The target is a phosphoribosyltransferase from Sphingosinicella.

Target sequence: MAGCYDMPMERAVFQLLKRTGAGFVDLLLPPRCPSCRTIVSEDGNFCVPCWSRLNFLTAPMCACCGLPFPYSTGDDTRCGACMETPPPFDHARAALAYNGPSAGLVLALKHGDRTGLARIMAGMMARAAAPMLADRPLLMPVPLHTRRLRLRRFNQAALLAHALARRTGLSVLTTALARVRDTPISRGMSRRQRAENVRGAIRVRAATHIKGAHVLLVDDVMTTGATAEACARALRRAGAARIDIVTFARVTHDTVEQG

Starting nanobody, numbered sequentially rather than by an antibody scheme: ELQLVESGGGLVQAGGSLTVSCAASGDIRSILVMGWSRQAPGKERELVAEIYISGRTKYADTVKGRFTISRDNAKNTLYLQMNSLKPEDTAMYYCAARTVFSPLGEYTHWGQGTQVTVSG

Structure prediction before any mutation:
């Protein structure tokens, strides 16, 4: 019954104005760029300046983690990090490099028009993950971060996973991964100790659905990859046959120096 | 580029059955949804059935229980099995696809159509 989204007040007004036969709807409720709110020709489109500032990640890239290469080195080339320490996942892809514009969209998802923005972001993620989606994976959002402040907010990864599901018809196992606290977060923990705590704190709840499955983990941003690796290790232990990752944005070597 | 070619249309008597097919070629791995739409003379095109890459299907109320959409992934072929056909089902039947590049909710790739005519 319900369409892709609820009928907001603005949309309801739009429908009413169309029935009057007047051409004023575009003047009163014009579509706007998701980033800067400038008027655009169609709902969901970025204006040209904002679109041009998005740094889309495309080939050539690491066959495993999707880190971009400055020039082509072949279709199956892996970056040095993935060759030295193979990650527990099979492939990771991101739509955008993490930068000011993409970070702004991630932030807006947390605070603004979450449904409409999630659909736009999921469209870009679907393009980046097209080969993965073609193989009909189970979608799984990465569970909420361990910090209590963030645990009290809605899960952006789940919004994106559901938006991807709407486009593809694929199943989402929203609660298949959970954080399990082995030790409390405490003052004095080193960066290494915190990373180890996260790596050991992910549990699979739906093991019968995971055995032999192709899983596509969904998240908004991939930074170090530590959380994604923890999820992938837990899924491997549960018997997953293939584990891929799609994110809206990822940190690249260029963004590391923005400190 | 993604291409869609329909076949299998023809003349059939009311109450009969017919299967139409759509062969997909080119950029087939970008496909998210395939569907069948139909257009009778003097009428607007209407969506009849669709199938997502997941296998989930949706049908128009006018064909529910009589039509079945399916996809053979090995042959990259979409089918519409039409049973208990009525004269009102007479139309040009079009295969369509939405890809990762399509605007949200919009079919952007279309075949040229195959005619189905139900007599009686």
């Amino acid at each position: 019954m319900a369409g892709c989204y609820d009928m907001p007040m603005e949309r309801a007004v739009f429908q009413l104005l169309k029935r009057t036969g007047a051409g004023f709807v575009d003047l009163l409720l014009p579509p706007r760029c998701p980033s800067c709110r400038t008027i655009v020709s169609e709902d969901g489109n970025f204006c040209v300046p904002c679109w041009s500032r998005l740094n889309f990640l495309t080939a050539p890239m690491c066959a495993c983690c999707g880190l971009p290469f400055p020039y082509s080195t072949g279709d199956d080339t892996r970056c040095g990090a993935c060759m030295e320490t193979p990650p527990p996942f099979d492939h990771a892809r991101a739509a955008l490099a993490y930068n000011g514009p993409s970070a702004g969209l991630v932030l807006a998802l947390k605070h603004g028009d979450r449904t409409g923005l999630a659909r736009i972001m999921a469209g870009m993620m679907a393009r980046a993950a097209a080969p993965m989606l073609a193989d009909r994976p189970l979608l799984m959002p990465v569970p909420l971060h361990t910090r209590r402040l963030r645990l009290r907010r809605f899960n952006q990864a789940a919004l994106l996973a559901h938006a991807l599901a709407r486009r593809t018809g694929l199943s989402v196992l929203t609660t298949a991964l959970a954080r399990v606290r082995d030790t409390p977060i405490s003052r004095g923990m080193s960066r290494r100790q915190r990373a180890e705590n996260v790596r050991g704190a992910i549990r699979v709840r739906a093991a019968t659905h995971i055995k032999g499955a192709h899983v596509l983990l969904v998240d908004d941003v991939m930074t170090t990859g530590a959380t994604a690796e923890a999820c992938a290790r837990a899924l491997r232990r549960a018997g997953a046959a293939r584990i891929d990752i799609v994110t809206f944005a990822r940190v690249t070597h260029d963004t590391v120096e923005q400190g | 580029e993604l291409q869609l070619v329909e076949s299998g249309g023809g003349l059939v008597q009311a109450g009969g059955s017919l299967t139409v097919s759509c062969a997909a070629s080119g950029d087939i791995r970008s496909i998210l949804v395939m569907g069948w739409s139909r257009q009778a003379p003097g009428k607007e095109r209407e969506l009849v059935a669709e199938i997502y890459i997941s296998g989930r299907t949706k049908y128009a109320d006018t064909v529910k229980g009589r039509f079945t959409i399916s996809r053979d992934n090995a042959k990259n072929t979409l089918y519409l099995q039409m049973n208990s056909l009525k004269p009102e089902d007479t139309a040009m039947y079009y295969c369509a696809a939405r890809t990762v590049f399509s605007p949200l909710g919009e079919y952007t790739h279309w075949g040229q159509g195959t005619q189905v005519t139900v007599s009686g």

All structures and outcomes described here are computed predictions, and none has been tested experimentally.

The first design carries Val100Ile in the binder's CDR3, and predicted binding is far weaker. Val100 rests against Ala126, Arg127 and Ala130 of a target helix, and its backbone hydrogen-bonds to Arg127. With isoleucine the model finds no reliable placement for the binder, suggesting little room for an extra carbon.

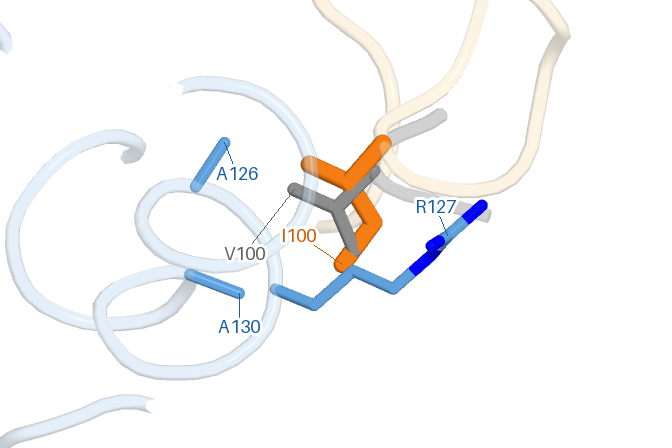
Val100Ile beside target Ala126, Arg127 and Ala130, with the old side chain gray, the new one orange and target residues blue. Each close-up shows one of several predicted models, with close polar atoms joined by dashes; the description keeps to bonds found in a majority of the models.

Phe101Tyr, at the next CDR3 position, ranks about the same, and the starting nanobody remains the running best. Phenylalanine lies against target Arg127. Tyrosine, which adds a hydroxyl, instead meets Val106, Lys110 and Asp220 and hydrogen-bonds to the aspartate. Because the binder docks differently, the tie does not show that the rings are interchangeable at the original site.

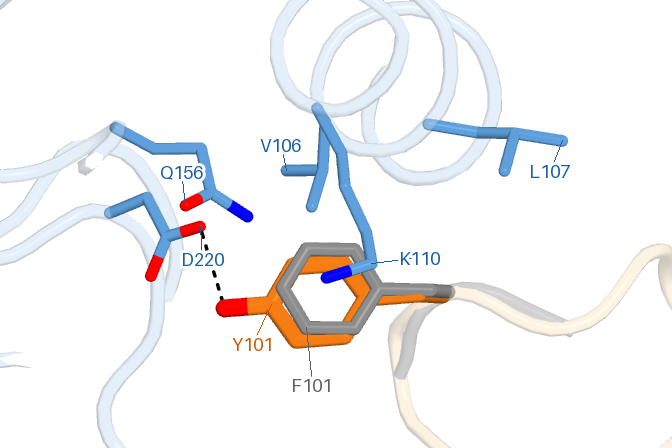
Phe101Tyr near target Val106, Lys110 and Asp220, with the old binder overlaid on the new pose.

In CDR2, Ile53Leu gives a much poorer predicted binder. Ile53 nestles among target Leu133, Thr168 and Leu170, with a hydrogen bond from its backbone to Arg136. The leucine design cannot be placed with confidence. As the two side chains are isomers, branching appears to matter in this setting.

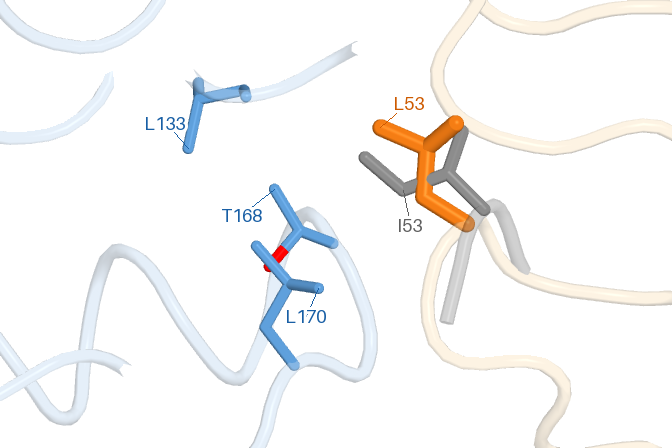
Ile53Leu with target Leu133, Thr168 and Leu170.

With Arg29Tyr in CDR1, the modelled interaction gets far weaker. Arginine forms a salt bridge with target Asp135, hydrogen-bonds to the Pro131 backbone and leans on Ala134. Tyrosine yields no dependable complex, plausibly because a neutral ring cannot replace the charge pairing.

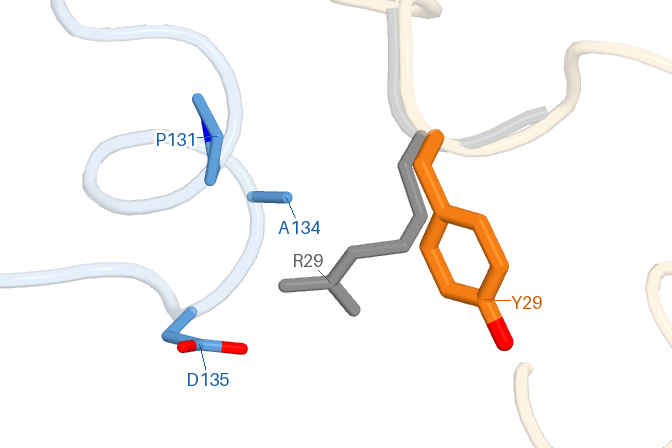
Arg29Tyr with target Pro131, Ala134 and Asp135.

Ser54Asp in CDR2 ranks far worse than the running best. Serine sits against the target loop at Gly169 and Leu170 and hydrogen-bonds to the Gly169 backbone. Aspartate leaves the binder's position uncertain; a larger, charged group is probably hard to accommodate so close to this loop.

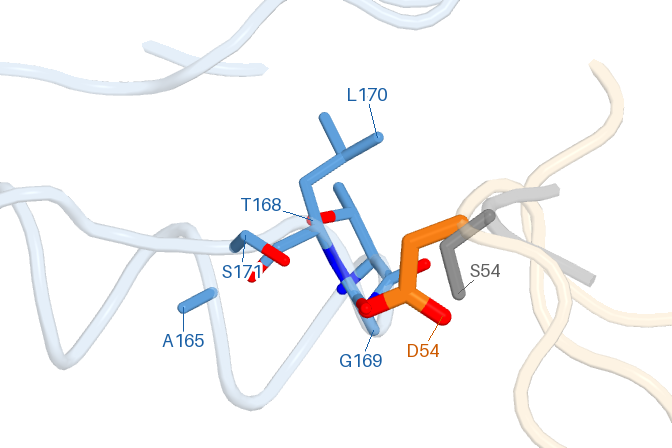
Ser54Asp with target Thr168, Gly169 and Leu170.

Ser30Asn in CDR1 makes predicted binding stronger, and this design becomes the running best. Serine has no consistent target contact, and asparagine only grazes target Ala130, while binder Ile53 loses its contact with Leu170. These differences do not explain the gain.

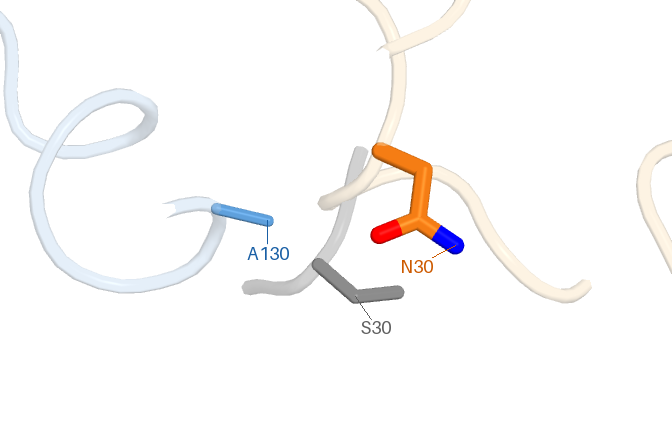
Ser30Asn with target Ala130.

Added to that design, Ser54Gly gives a better predicted binder and is carried forward. Serine's contacts with target Gly169 and Leu170 give way to a backbone-to-backbone hydrogen bond with Thr168. Binder Ile53 gains the same kind of bond with Thr168, and binder Arg56 now hydrogen-bonds to the backbone of target Arg166. Removing the side chain seems to let CDR2 settle against the target's main chain.

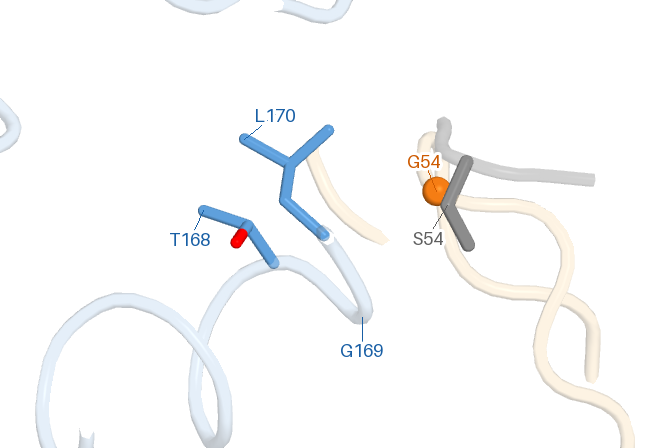
Ser54Gly with target Thr168, Gly169 and Leu170.

The design with Ser102Ile in CDR3 is far less likely to bind, by the model. Serine only brushes target Arg167, yet isoleucine leaves no convincing bound arrangement. The bulky, branched side chain may crowd the interface or alter the loop's shape.

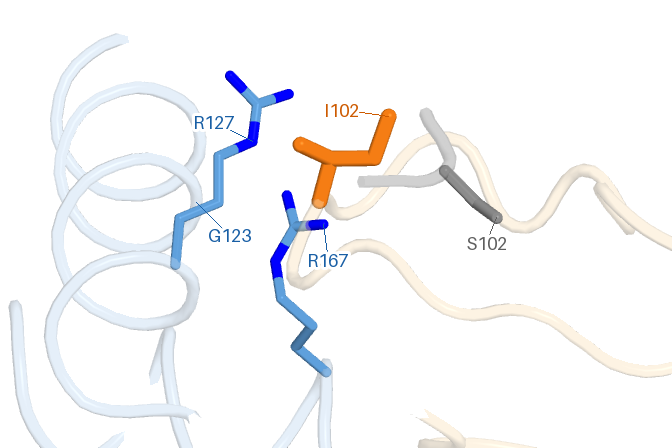
Ser102Ile with target Gly123, Arg127 and Arg167.

Leu104Tyr, also in CDR3, ranks better and joins Asn30 and Gly54 in the running best. Both leucine and tyrosine lie against target Arg119 and Arg167. With the partners unchanged, the likely advantage is chemical, since an aromatic ring with a polar edge can suit arginine's flat, positive group better than an aliphatic chain does.

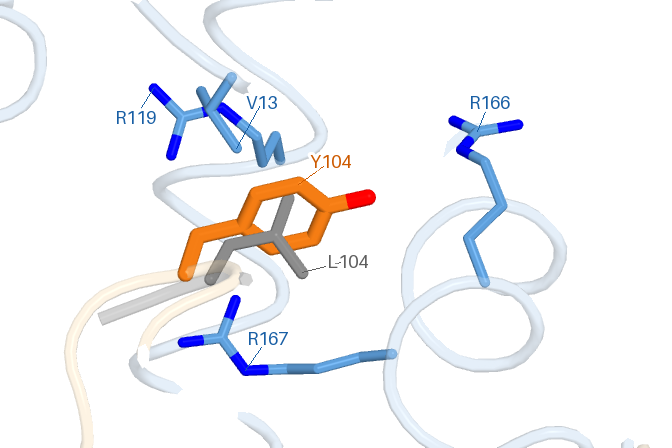
Leu104Tyr near target Arg119 and Arg167, with the old binder overlaid on the new pose.

Gly54Ser restores the original CDR2 residue, and the modelled interaction gets much weaker. Serine recovers its contacts with target Gly169 and Leu170, but the binder shifts, and positions 53 and 54 lose their main-chain bonds to Thr168. Binder Leu32 also parts from target Arg167, and binder Arg56 from Gly169. This supports the inference that backbone pairing is worth more here than serine's own contacts.

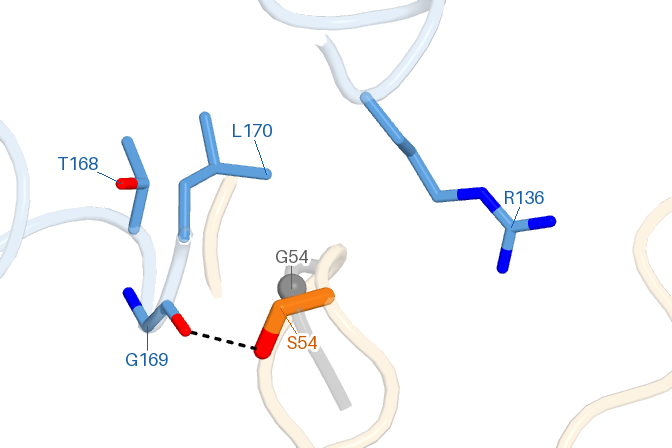
Gly54Ser with target Arg136, Thr168, Gly169 and Leu170.

With Ile53Phe, predicted binding is far weaker. In the running best, Ile53 touches target Leu133 and Thr168 and pairs with the Thr168 backbone. Phenylalanine gives no trustworthy docking, perhaps because its rigid ring, although hydrophobic, is too large for the space.

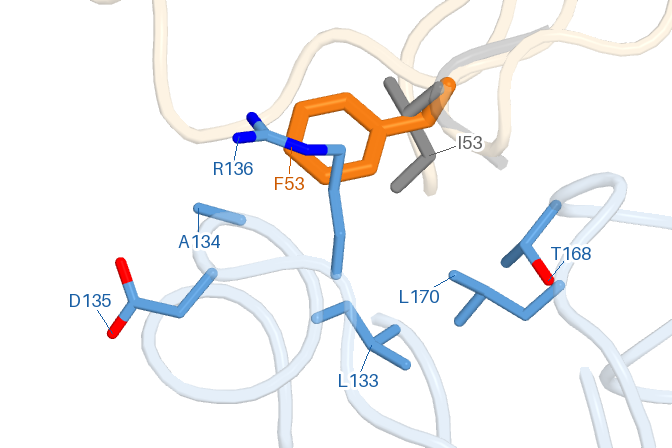
Ile53Phe with target Leu133, Arg136, Thr168 and Leu170.

Arg56Asn, further along CDR2, produces a much poorer predicted binder. Arginine hydrogen-bonds to the backbone of target Arg166 and rests on Gly169. Asparagine instead contacts and hydrogen-bonds to Arg136, with the binder docked differently. The shorter side chain presumably cannot span the distance that arginine does.

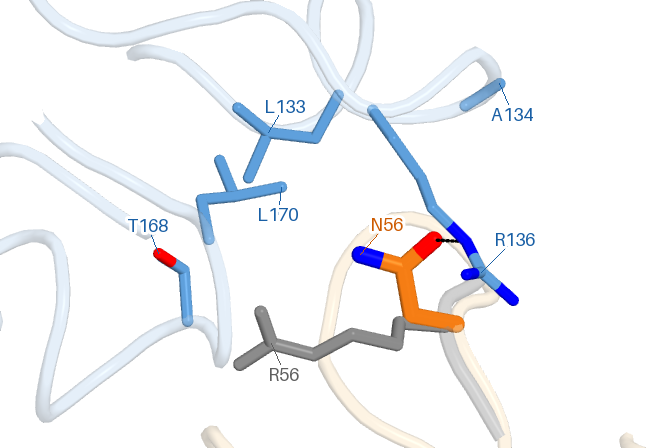
Arg56Asn near target Leu133, Arg136 and Thr168, with the old binder overlaid on the new pose.

The Ile53Tyr design ranks far worse. Isoleucine's fit against target Leu133 and Thr168 gives way to a complex that the model cannot settle. Together with phenylalanine, this points to aromatic bulk as the difficulty, with or without a hydroxyl.

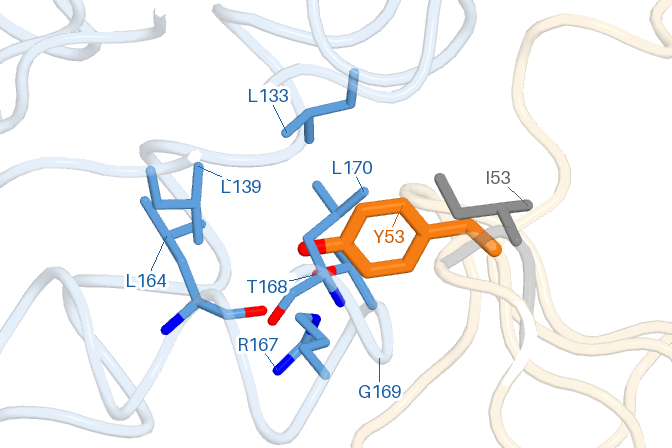
Ile53Tyr with target Leu133, Thr168 and Leu170.

Ile53Leu, now made alongside Asn30, Gly54 and Tyr104, leaves predicted binding about the same and is not kept. The binder shifts, and leucine retains the contact with target Leu133 and the main-chain bond to Thr168. It trades packing against Thr168 for Arg136, to which its backbone also hydrogen-bonds. The same change is very costly in the starting nanobody, so tolerance depends on context. Neighbouring Gly54 may supply the freedom, though no design isolates its role.

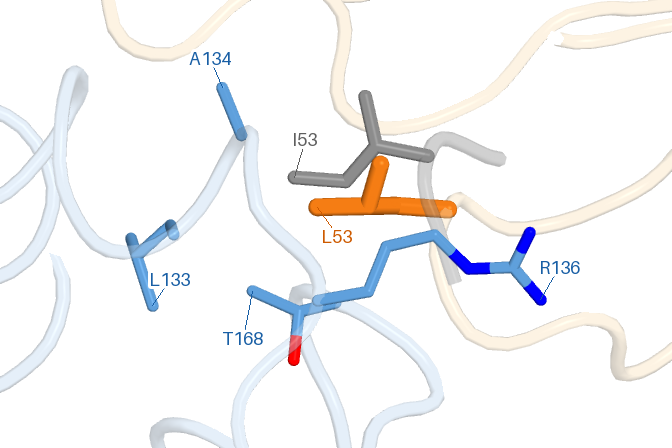
Ile53Leu with target Leu133, Ala134, Arg136 and Thr168.

Lys58Leu in CDR2 makes the nanobody less likely to bind, by the model, and lysine stays. Neither residue keeps a steady contact with the target, so the contacts offer no explanation.

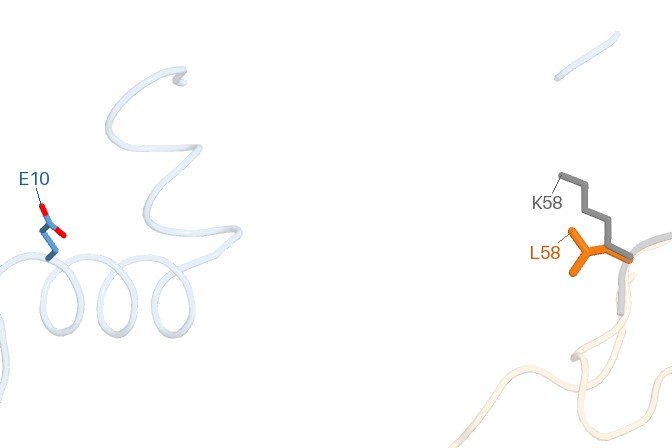
Lys58Leu with target Glu10.

The best design overall combines Ser30Asn, Ser54Gly and Leu104Tyr. It is a far better predicted binder than the starting nanobody, and its interface is modelled with confidence.

Final sequence: ELQLVESGGGLVQAGGSLTVSCAASGDIRNILVMGWSRQAPGKERELVAEIYIGGRTKYADTVKGRFTISRDNAKNTLYLQMNSLKPEDTAMYYCAARTVFSPYGEYTHWGQGTQVTVSG

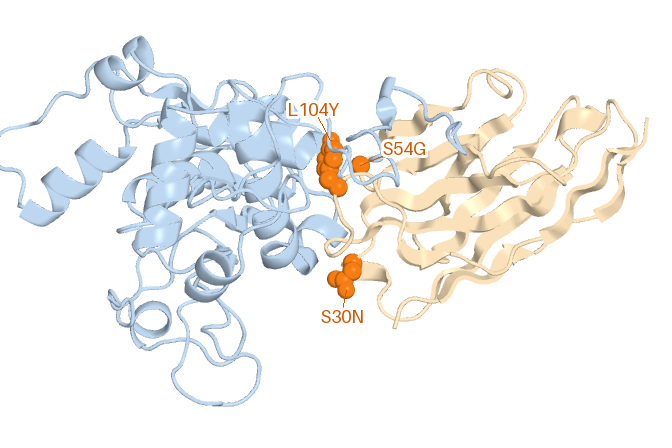
The whole final complex, with the target pale blue, the binder pale orange and the changes Ser30Asn, Ser54Gly and Leu104Tyr marked by orange spheres.

Against this target, the predictions favor a binder that engages through all three CDRs. In CDR1, they favor arginine at position 29, paired with target Asp135, and asparagine at 30, for reasons that remain unclear. In CDR2, they favor main-chain pairing with target Thr168, with an aliphatic residue at 53 (isoleucine, or leucine in the final context), glycine at 54 and a long arginine at 56 reaching the Arg166 backbone. Binder Leu32, Tyr52 and framework Asn73 also touch the target, but their alternatives are untested. In CDR3, compact Val100 and aromatic Phe101 cover the target helix around Arg127, while tyrosine at 104 suits Arg119 and Arg167.

The predictions argue against isoleucine at 100 or 102, aromatic rings at 53, serine or aspartate at 54, leucine at 58, and giving up the arginines at 29 and 56. Added bulk appears unwelcome where the binder approaches the target closely, whereas an aromatic ring is favored where it can lie against the target's arginines.